Substitutions in a minibinder against aspartyl/asparaginyl beta-hydroxylase

The target was aspartyl/asparaginyl beta-hydroxylase from Planctomycetota.

Target sequence: MPALRELANRWYRRGVGDAARPVVHRIEAVCPALRTLETPENFDAIRSELLALLPHRKGIPKYHDLDPGRGHLSSEADGDASWRVFMLYAMGAKPAENRARCPRTCELVEAIPDLFQAFFSILEPHKSVPPHEGPYAGYLRYHLPLVVPTDKPPRMRIRDHWHTWREGEGLLFDDHWEHEVENHSDQVRVVLIVDILRPLPWLRDRVNRLVTRTLLRRRYGQRIAQGKQPDL

Starting minibinder: ESEFEEAIEFFAILLAIILEALDDDDDDDDDDDLVIEDIKEALDEESFISDYKASNLSDSEKKEVMKYKKSIKKLLKSL

Here is the predicted structure of the unmutated complex.
């Protein structure tokens, strides 16, 4: 699987012009449906469901519980500061317990065309994420900031672009570029992540859809929905 | 990168997907059938056929692409 994933990643990058790939994408040009998540009604519904989870966030899996090969990105070496992931949808798989707690959020994200995965991304206070690249070039990542610290606002670097989150203001970006998160805040940061299939030329688009609905769904989506560790 | 090279790479990647699906230790036979059927559908989609006809491929290159398509479909039929 890793060799096939890396072959596909190289092929996708050649199809879109590897060195010329945008860091940030225009939502209206790529997936205007993402803007529906930012309306006041929908944002309030999503945020309310997240806020109900936060008192119990210690029960939400840490990132390294889902991907043990990436433990250095996780909080285990950093004590109680951790990166937690509350999965809602993964490549066709729908975790029943998590969905039951966030029915409106799940309804809204599942209406997004070409949905790849969706989850709440929770950074505990003081948890930074070191430089890394997203593992699959076949998706673009959307952040909808739900809870943004005000004391020392966290920021994200994507290649040479620095971004500071503002609640309710979505960002669509290329997760396959090297990126990191700097967080020195005493407060929790939460974004809703919605990943969508990357627009790709003709035959590359067909491969991406096939890989996603067959191999990635079997290896990652179903394991995540069952609470098993991903094999990325 | 030429359209012919892209088409050849597409079939090589399809073959790699088929082989990966067949060798997966966690295989569900129903999942393998879904992968095979999805590949069959991708090869016969109207949009694929339309793009192929509209391509800048020479007649000689079109014949080669069709040979690869037929070989993959023959493989899928034997599974």
């Amino acid at each position: 699987m890793p060799a096939l994933r890396e072959l596909a990643n190289r092929w996708y990058r050649r199809g879109v012009g590897d060195a010329a790939r945008p860091v940030v994408h225009r939502i209206e040009a790529v997936c205007p449906a993402l803007r529906t998540l930012e309306t006041p009604e929908n944002f309030d519904a999503i945020r309310s469901e997240l806020l109900a989870l936060l008192p119990h966030r210690k029960g939400i899996p840490k990132y390294h519980d889902l991907d043990p090969g990436r433990g250095h990105l996780s909080s285990e070496a950093d004590g109680d500061a951790s990166w937690r992931v509350f999965m809602l949808y993964a490549m066709g798989a729908k975790p029943a317990e998590n969905r039951a707690r966030c029915p409106r959020t799940c309804e809204l994200v599942e209406a997004i065309p070409d949905l790849f995965q969706a989850f709440f991304s929770i950074l505990e206070p003081h948890k930074s994420v070191p430089p890394h690249e997203g593992p699959y070039a076949g998706y673009l990542r959307y952040h909808l900031p739900l809870v943004v610290p005000t004391d020392k606002p966290p920021r994200m670097r994507i290649r040479d672009h620095w971004h500071t989150w503002r609640e309710g203001e979505g960002l669509l970006f290329d997760d396959h570029w090297e990126h990191e998160v700097e967080n020195h805040s005493d407060q929790v940061r939460v974004v809703l992540i919605v990943d969508i299939l990357r627009p790709l030329p003709w035959l590359r688009d067909r491969v991406n859809r096939l890989v996603t609905r067959t191999l990635l769904r079997r290896r990652y989506g179903q394991r995540i929905a069952q609470g098993k560790q991903p094999d990325l | 990168e030429s359209e012919f090279e892209e088409a050849i790479e597409f079939f090589a990647i399809l073959l790699a997907i088929i082989l990966e699906a067949l060798d997966d230790d966690d295989d569900d036979d129903d999942d393998d059938d879904l992968v095979i059927e999805d590949i069959k559908e991708a090869l016969d989609e109207e949009s694929f056929i339309s793009d192929y006809k509209a391509s800048n491929l020479s007649d000689s290159e079109k014949k080669e692409v069709m040979k690869y398509k037929k070989s993959i479909k023959k493989l899928l039929k034997s599974l």

Nothing was measured at the bench, and all structures and effects on binding were computed.

In the D27A+E45S+K63A variant, predicted recognition of the target was poorer than in the starting design, which served as the reference. The binder gave up two acidic loop residues and a lysine in helix 4. Neither design could be placed reliably on the target, so no contact accounted for the difference.

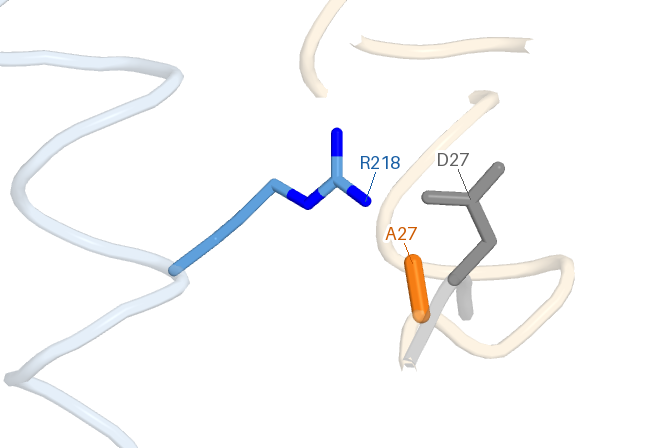
The D27A substitution near target Arg218, with the old side chain in gray, the new one in orange and the target in blue. The close-ups each come from a single predicted structure, whose polar contacts are dashed; a bond that most other predictions lack is treated as absent in the text.

The predicted binding outcome for I13N+E20K, relative to the reference, was a loss. In binder helix 1, a hydrophobic side chain became a polar amide and a negative charge became positive. The binding geometry remained uncertain, and neither substitution could be singled out.

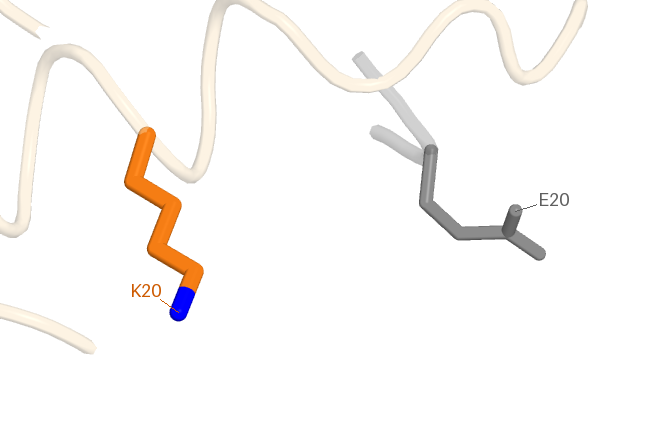
E20K, with the old binder laid onto the new pose and no target residue near enough to draw.

When introduced alone, I13R impaired modelled binding. Both asparagine and arginine had now fared poorly at this position, suggesting a preference for a hydrophobic side chain, although there was no dependable complex to show why.

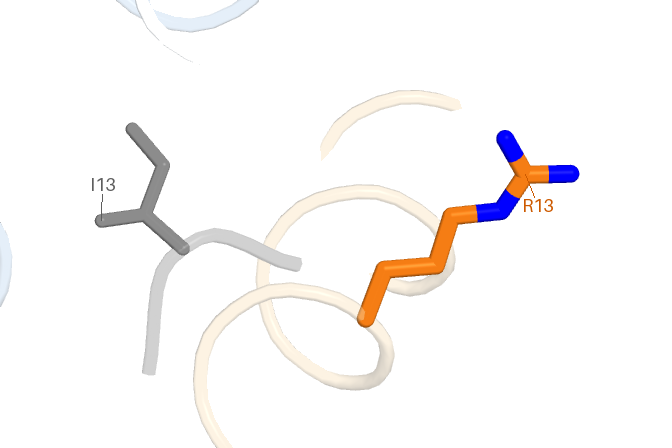
I13R, with the old binder superimposed on the new pose and no target residue within drawing range.

In the E9A+D38N+E45I variant, computed recognition fell below that of the reference. Three carboxylates were removed, from helix 1, helix 2 and a loop of the binder. This might have reduced attraction to the target's many arginines, but the binder's placement was unresolved.

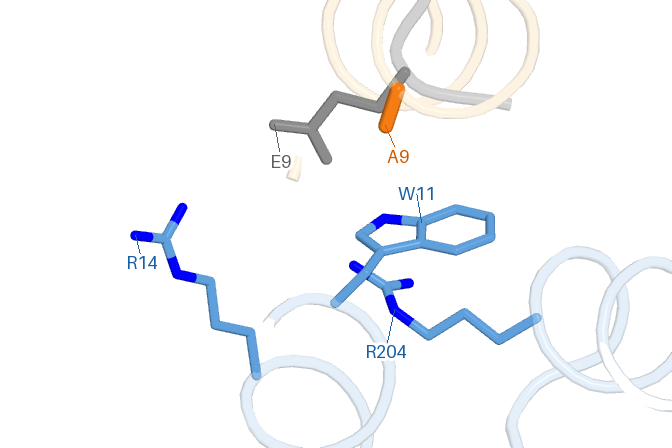
E9A beside target Trp11, Arg14 and Arg204.

The outcome for E1R+F10M+D31E was a loss in predicted binding. The substitutions reversed the charge of the binder's first side chain, exchanged an aromatic ring for a flexible thioether in helix 1 and lengthened an acid in helix 2. No trustworthy contacts were available to separate their effects.

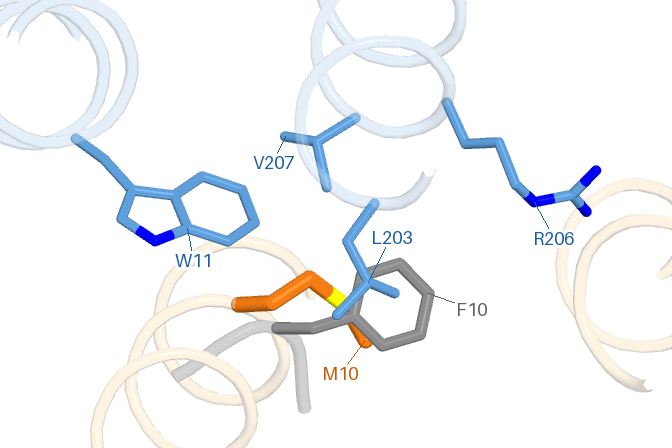
F10M among target Trp11, Leu203, Arg206 and Val207.

Introducing E20I+S47R+F48W had essentially no effect on predicted binding. Binder helix 1 traded an acid for a branched hydrocarbon, and helix 3 acquired two larger side chains. The variant still lacked a well-defined position on the target and was not retained.

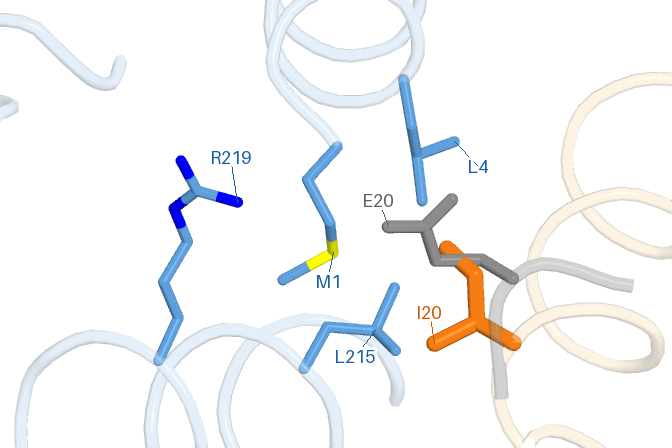
E20I with target Met1, Leu4, Leu215 and Arg219.

In the V35N+D51M variant, recognition was predicted to be weaker than in the reference, still the starting design. A nonpolar position in binder helix 2 became polar, while a charged one in helix 3 became nonpolar. The modelled complexes were too uncertain to supply a cause.

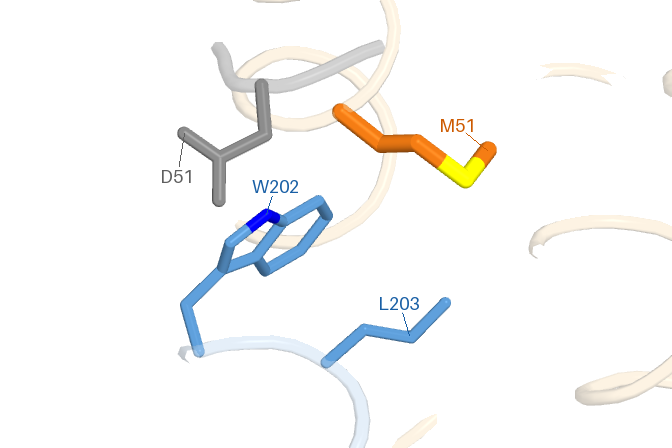
D51M near target Trp202 and Leu203, with the old binder laid onto the new pose.

The predicted binding outcome for E1M+E6S+A42I was a gain, and this variant became the reference. The previously unplaced binder now occupied a defined site on the target's helices. Its terminal Met1 lay against target Arg14, and Ile42 in helix 2 rested on target Arg206. Ser6 in helix 1 formed hydrogen bonds to target Trp11 and Arg204, along with a backbone hydrogen bond to Trp11. A short hydroxyl side chain may have allowed a closer approach than glutamate, while methionine and isoleucine offered nonpolar surface to the aliphatic stems of the arginines. The credit could not be divided among the three.

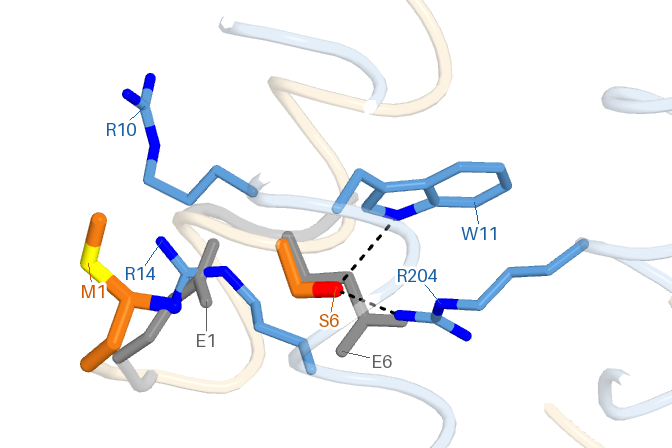
E6S and E1M with target Arg10, Trp11, Arg14 and Arg204, the old binder superimposed on the new pose.

When introduced into this reference, D24R+E45Y left modelled binding about the same. In one binder loop, Asp24 had made no persistent contact, and its replacement only grazed target Arg218. In another, Tyr45 lay against target Trp202 as Glu45 had done. The salt bridge from binder Glu20 to target Arg218 disappeared without evident net cost, and the variant was set aside.

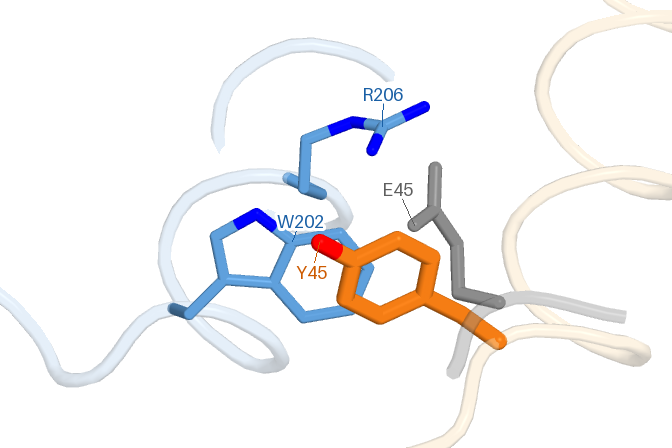
E45Y beside target Trp202 and Arg206.

In the E9R+E20H variant, predicted recognition was far poorer than in the reference. Binder Glu9 had packed against target Leu7 and Trp11 while pairing with Arg10 and Arg14. Farther along helix 1, Glu20 had touched target Leu215 and paired with Arg218 and Arg219. After substitution the binder no longer had a reliable placement. Removing both acids, and putting a positive charge where two target arginines had been engaged, probably disrupted the charge complementarity along this helix.

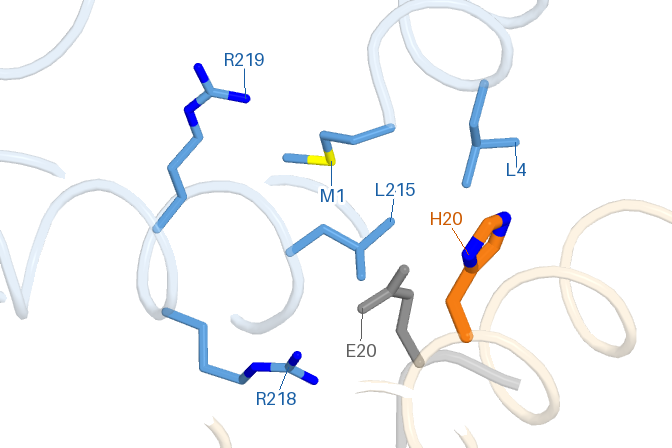
E20H with target Leu4, Leu215, Arg218 and Arg219.

The computed binding outcome for E45K+F48W was a wash, and the reference stood. Binder Lys45 preserved the loop's contact with target Trp202 but brought a like charge close to target Arg206. In helix 3, Phe48 had touched target Trp202 and Leu203, whereas Trp48 touched only Leu203. The larger ring thus found no additional partner, and any repulsion from the lysine did not show in the overall result.

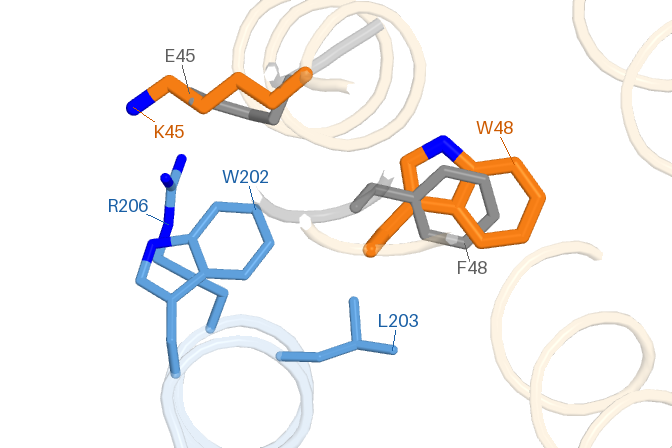
F48W and E45K near target Trp202, Leu203 and Arg206.

When introduced into binder helix 2, V35M+I42L impaired predicted binding. Val35 had contacted target Leu210 and Thr214, but methionine kept only Thr214, while Leu42 remained against target Arg206. Elsewhere, binder Ile17, Asp27 and Ile39 gained contacts with target Leu215, Arg218 and Leu210, respectively. Binder Glu20 and Asp38 lost their respective salt bridges to target Arg218 and Arg206, and Glu45 left target Trp202. Replacing two beta-branched side chains may have shifted the helices, trading ion pairs for less useful packing.

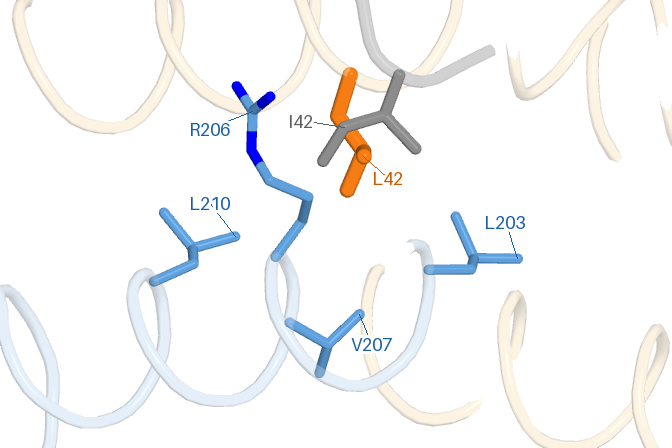
I42L among target Leu203, Arg206, Val207 and Leu210.

In the E45S variant, predicted recognition was greatly improved, and it became the reference. Glutamate in this binder loop had pressed against target Trp202, whereas serine only brushed it, and binder Glu20 lost its salt bridge to target Arg218. These diminished contacts did not explain the gain. Since variants bearing tyrosine or lysine here had been neutral, a small polar residue may have relieved crowding beside the indole ring. The same substitution had belonged to the unfavorable D27A+E45S+K63A variant, so its benefit was apparently either masked there or dependent on an established interface.

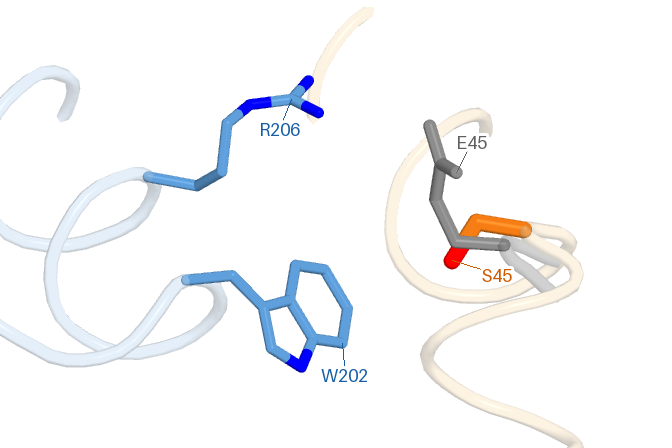
E45S beside target Trp202 and Arg206.

The predicted binding outcome for E9R+E41Q, against the new reference, was a large loss. Binder Glu9 had formed salt bridges with target Arg10 and Arg14, and Glu41 in helix 2 with target Arg206, but the variant had no dependable binding geometry. Both variants containing Arg9 had now lost their placement. This pointed to repulsion from the target's arginines, although E9R was never tested alone.

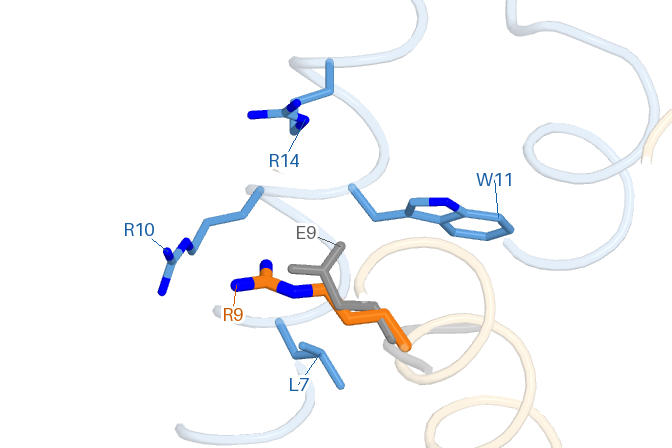
E9R with target Leu7, Arg10, Trp11 and Arg14.

Introducing S2T+A21L improved modelled binding, and both substitutions passed into the reference. Near the start of binder helix 1, threonine grazed target Arg14 much as serine had. Near its far end, Leu21 lightly touched target Thr214 as well as Arg218, which alanine had already brushed. Between them, binder Ile13 gained packing against target Val207 and Ile17 against target Thr214, while Phe48 in helix 3 lost target Leu203. The benefit may therefore have been indirect, arising from better seating of helix 1.

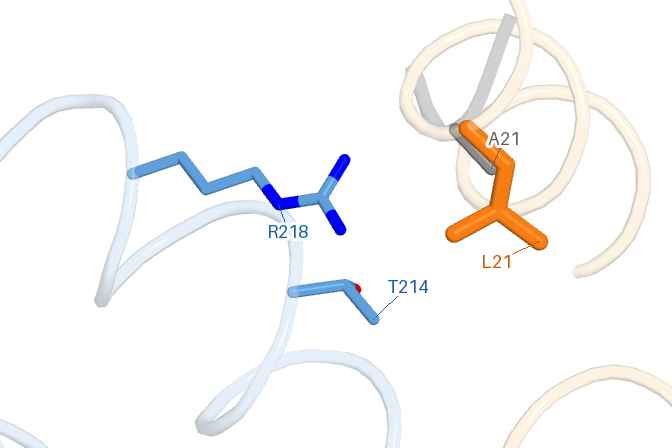
A21L near target Thr214 and Arg218.

In the E3D+L19Q+V65L variant, computed recognition was much poorer than in the reference. None of these positions, two in binder helix 1 and one in helix 4, made lasting contact with the target before or after. Nevertheless, binder Ile42 and Phe48 lost target Trp202 as Ser45 settled against it, and Glu9 lost its packing on target Arg14. Aspartate favors helices less than glutamate does, and the other substitutions could have disturbed internal packing, so an effect through the binder's own fold was plausible.

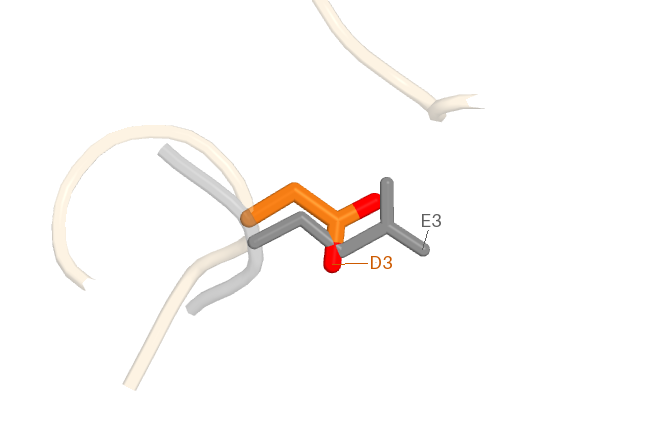
E3D, with no target residue close enough to appear.

The outcome for E9V+D31F+K69R was little change in predicted binding, and the reference was kept. Binder Val9 retained contact with target Leu7 and Trp11 but gave up glutamate's interactions with Arg10 and Arg14. In helix 2, Asp31 had only skimmed target Arg217, whereas Phe31 lay against Arg213 and Thr214. Position 69 in helix 4 had no steady partner on the target in either design. Binder Met1 gained contacts with target Arg10, Trp11 and Arg14, while binder Ile13, Ala16 and Ile17 lost target Leu7, Leu4 and Val211, respectively. Gains and losses may have cancelled, and in this combination an acid at position 9 was dispensable.

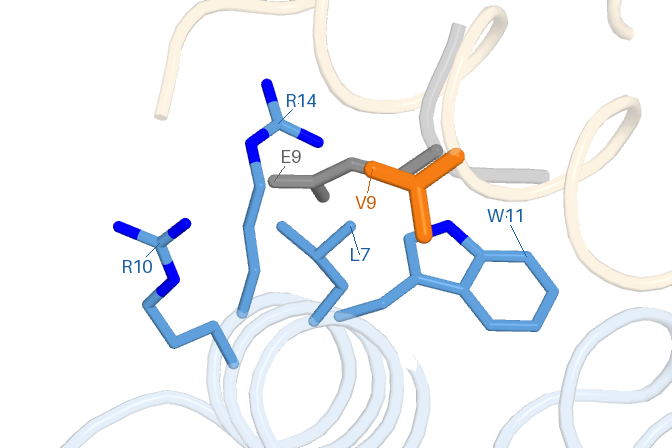
E9V with target Leu7, Arg10, Trp11 and Arg14.

The best design overall carried E1M+S2T+E6S+A21L+A42I+E45S and was predicted to bind far better than the starting design, through a well-defined interface.

Final sequence: MTEFESAIEFFAILLAIILELLDDDDDDDDDDDLVIEDIKEILDSESFISDYKASNLSDSEKKEVMKYKKSIKKLLKSL

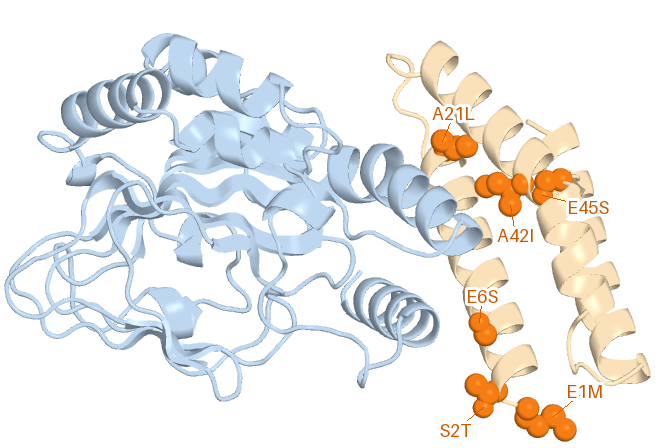
The final complex, with the target in pale blue, the binder in pale orange and side chains that differ from the start as orange spheres.

The predictions favored a binder that met this target's hydrophobic helical surface with nonpolar side chains and its arginines with acids. In binder helix 1, Phe10, Ile13, Ala16 and Ile17 covered a patch including target Leu4, Leu7, Trp11, Val207 and Val211, while the small polar Ser6 hydrogen-bonded to target Trp11 and Arg204. Binder Glu5 and Glu9 paired with target Arg14, Glu9 also with Arg10, and Glu20 with Arg219. Binder Asp28 and Asp32 engaged target Arg218, Asp38 and Glu41 engaged Arg206, and Asp38 also reached Arg213. Target Trp202 was held by packing from binder Ile42, Ser47 and Phe48 and a hydrogen bond from Asp51.

Once that interface was present, the clearest predicted preference was for a small serine at binder position 45. Met1, Ser6 and Ile42 were favored as a group, as were Thr2 and Leu21. The predictions weighed against arginine at position 13 and, on the evidence of combined substitutions, against a positive charge at position 9, replacing the beta-branched pair Val35 and Ile42, and disturbing residues that may support the binder's fold away from the interface.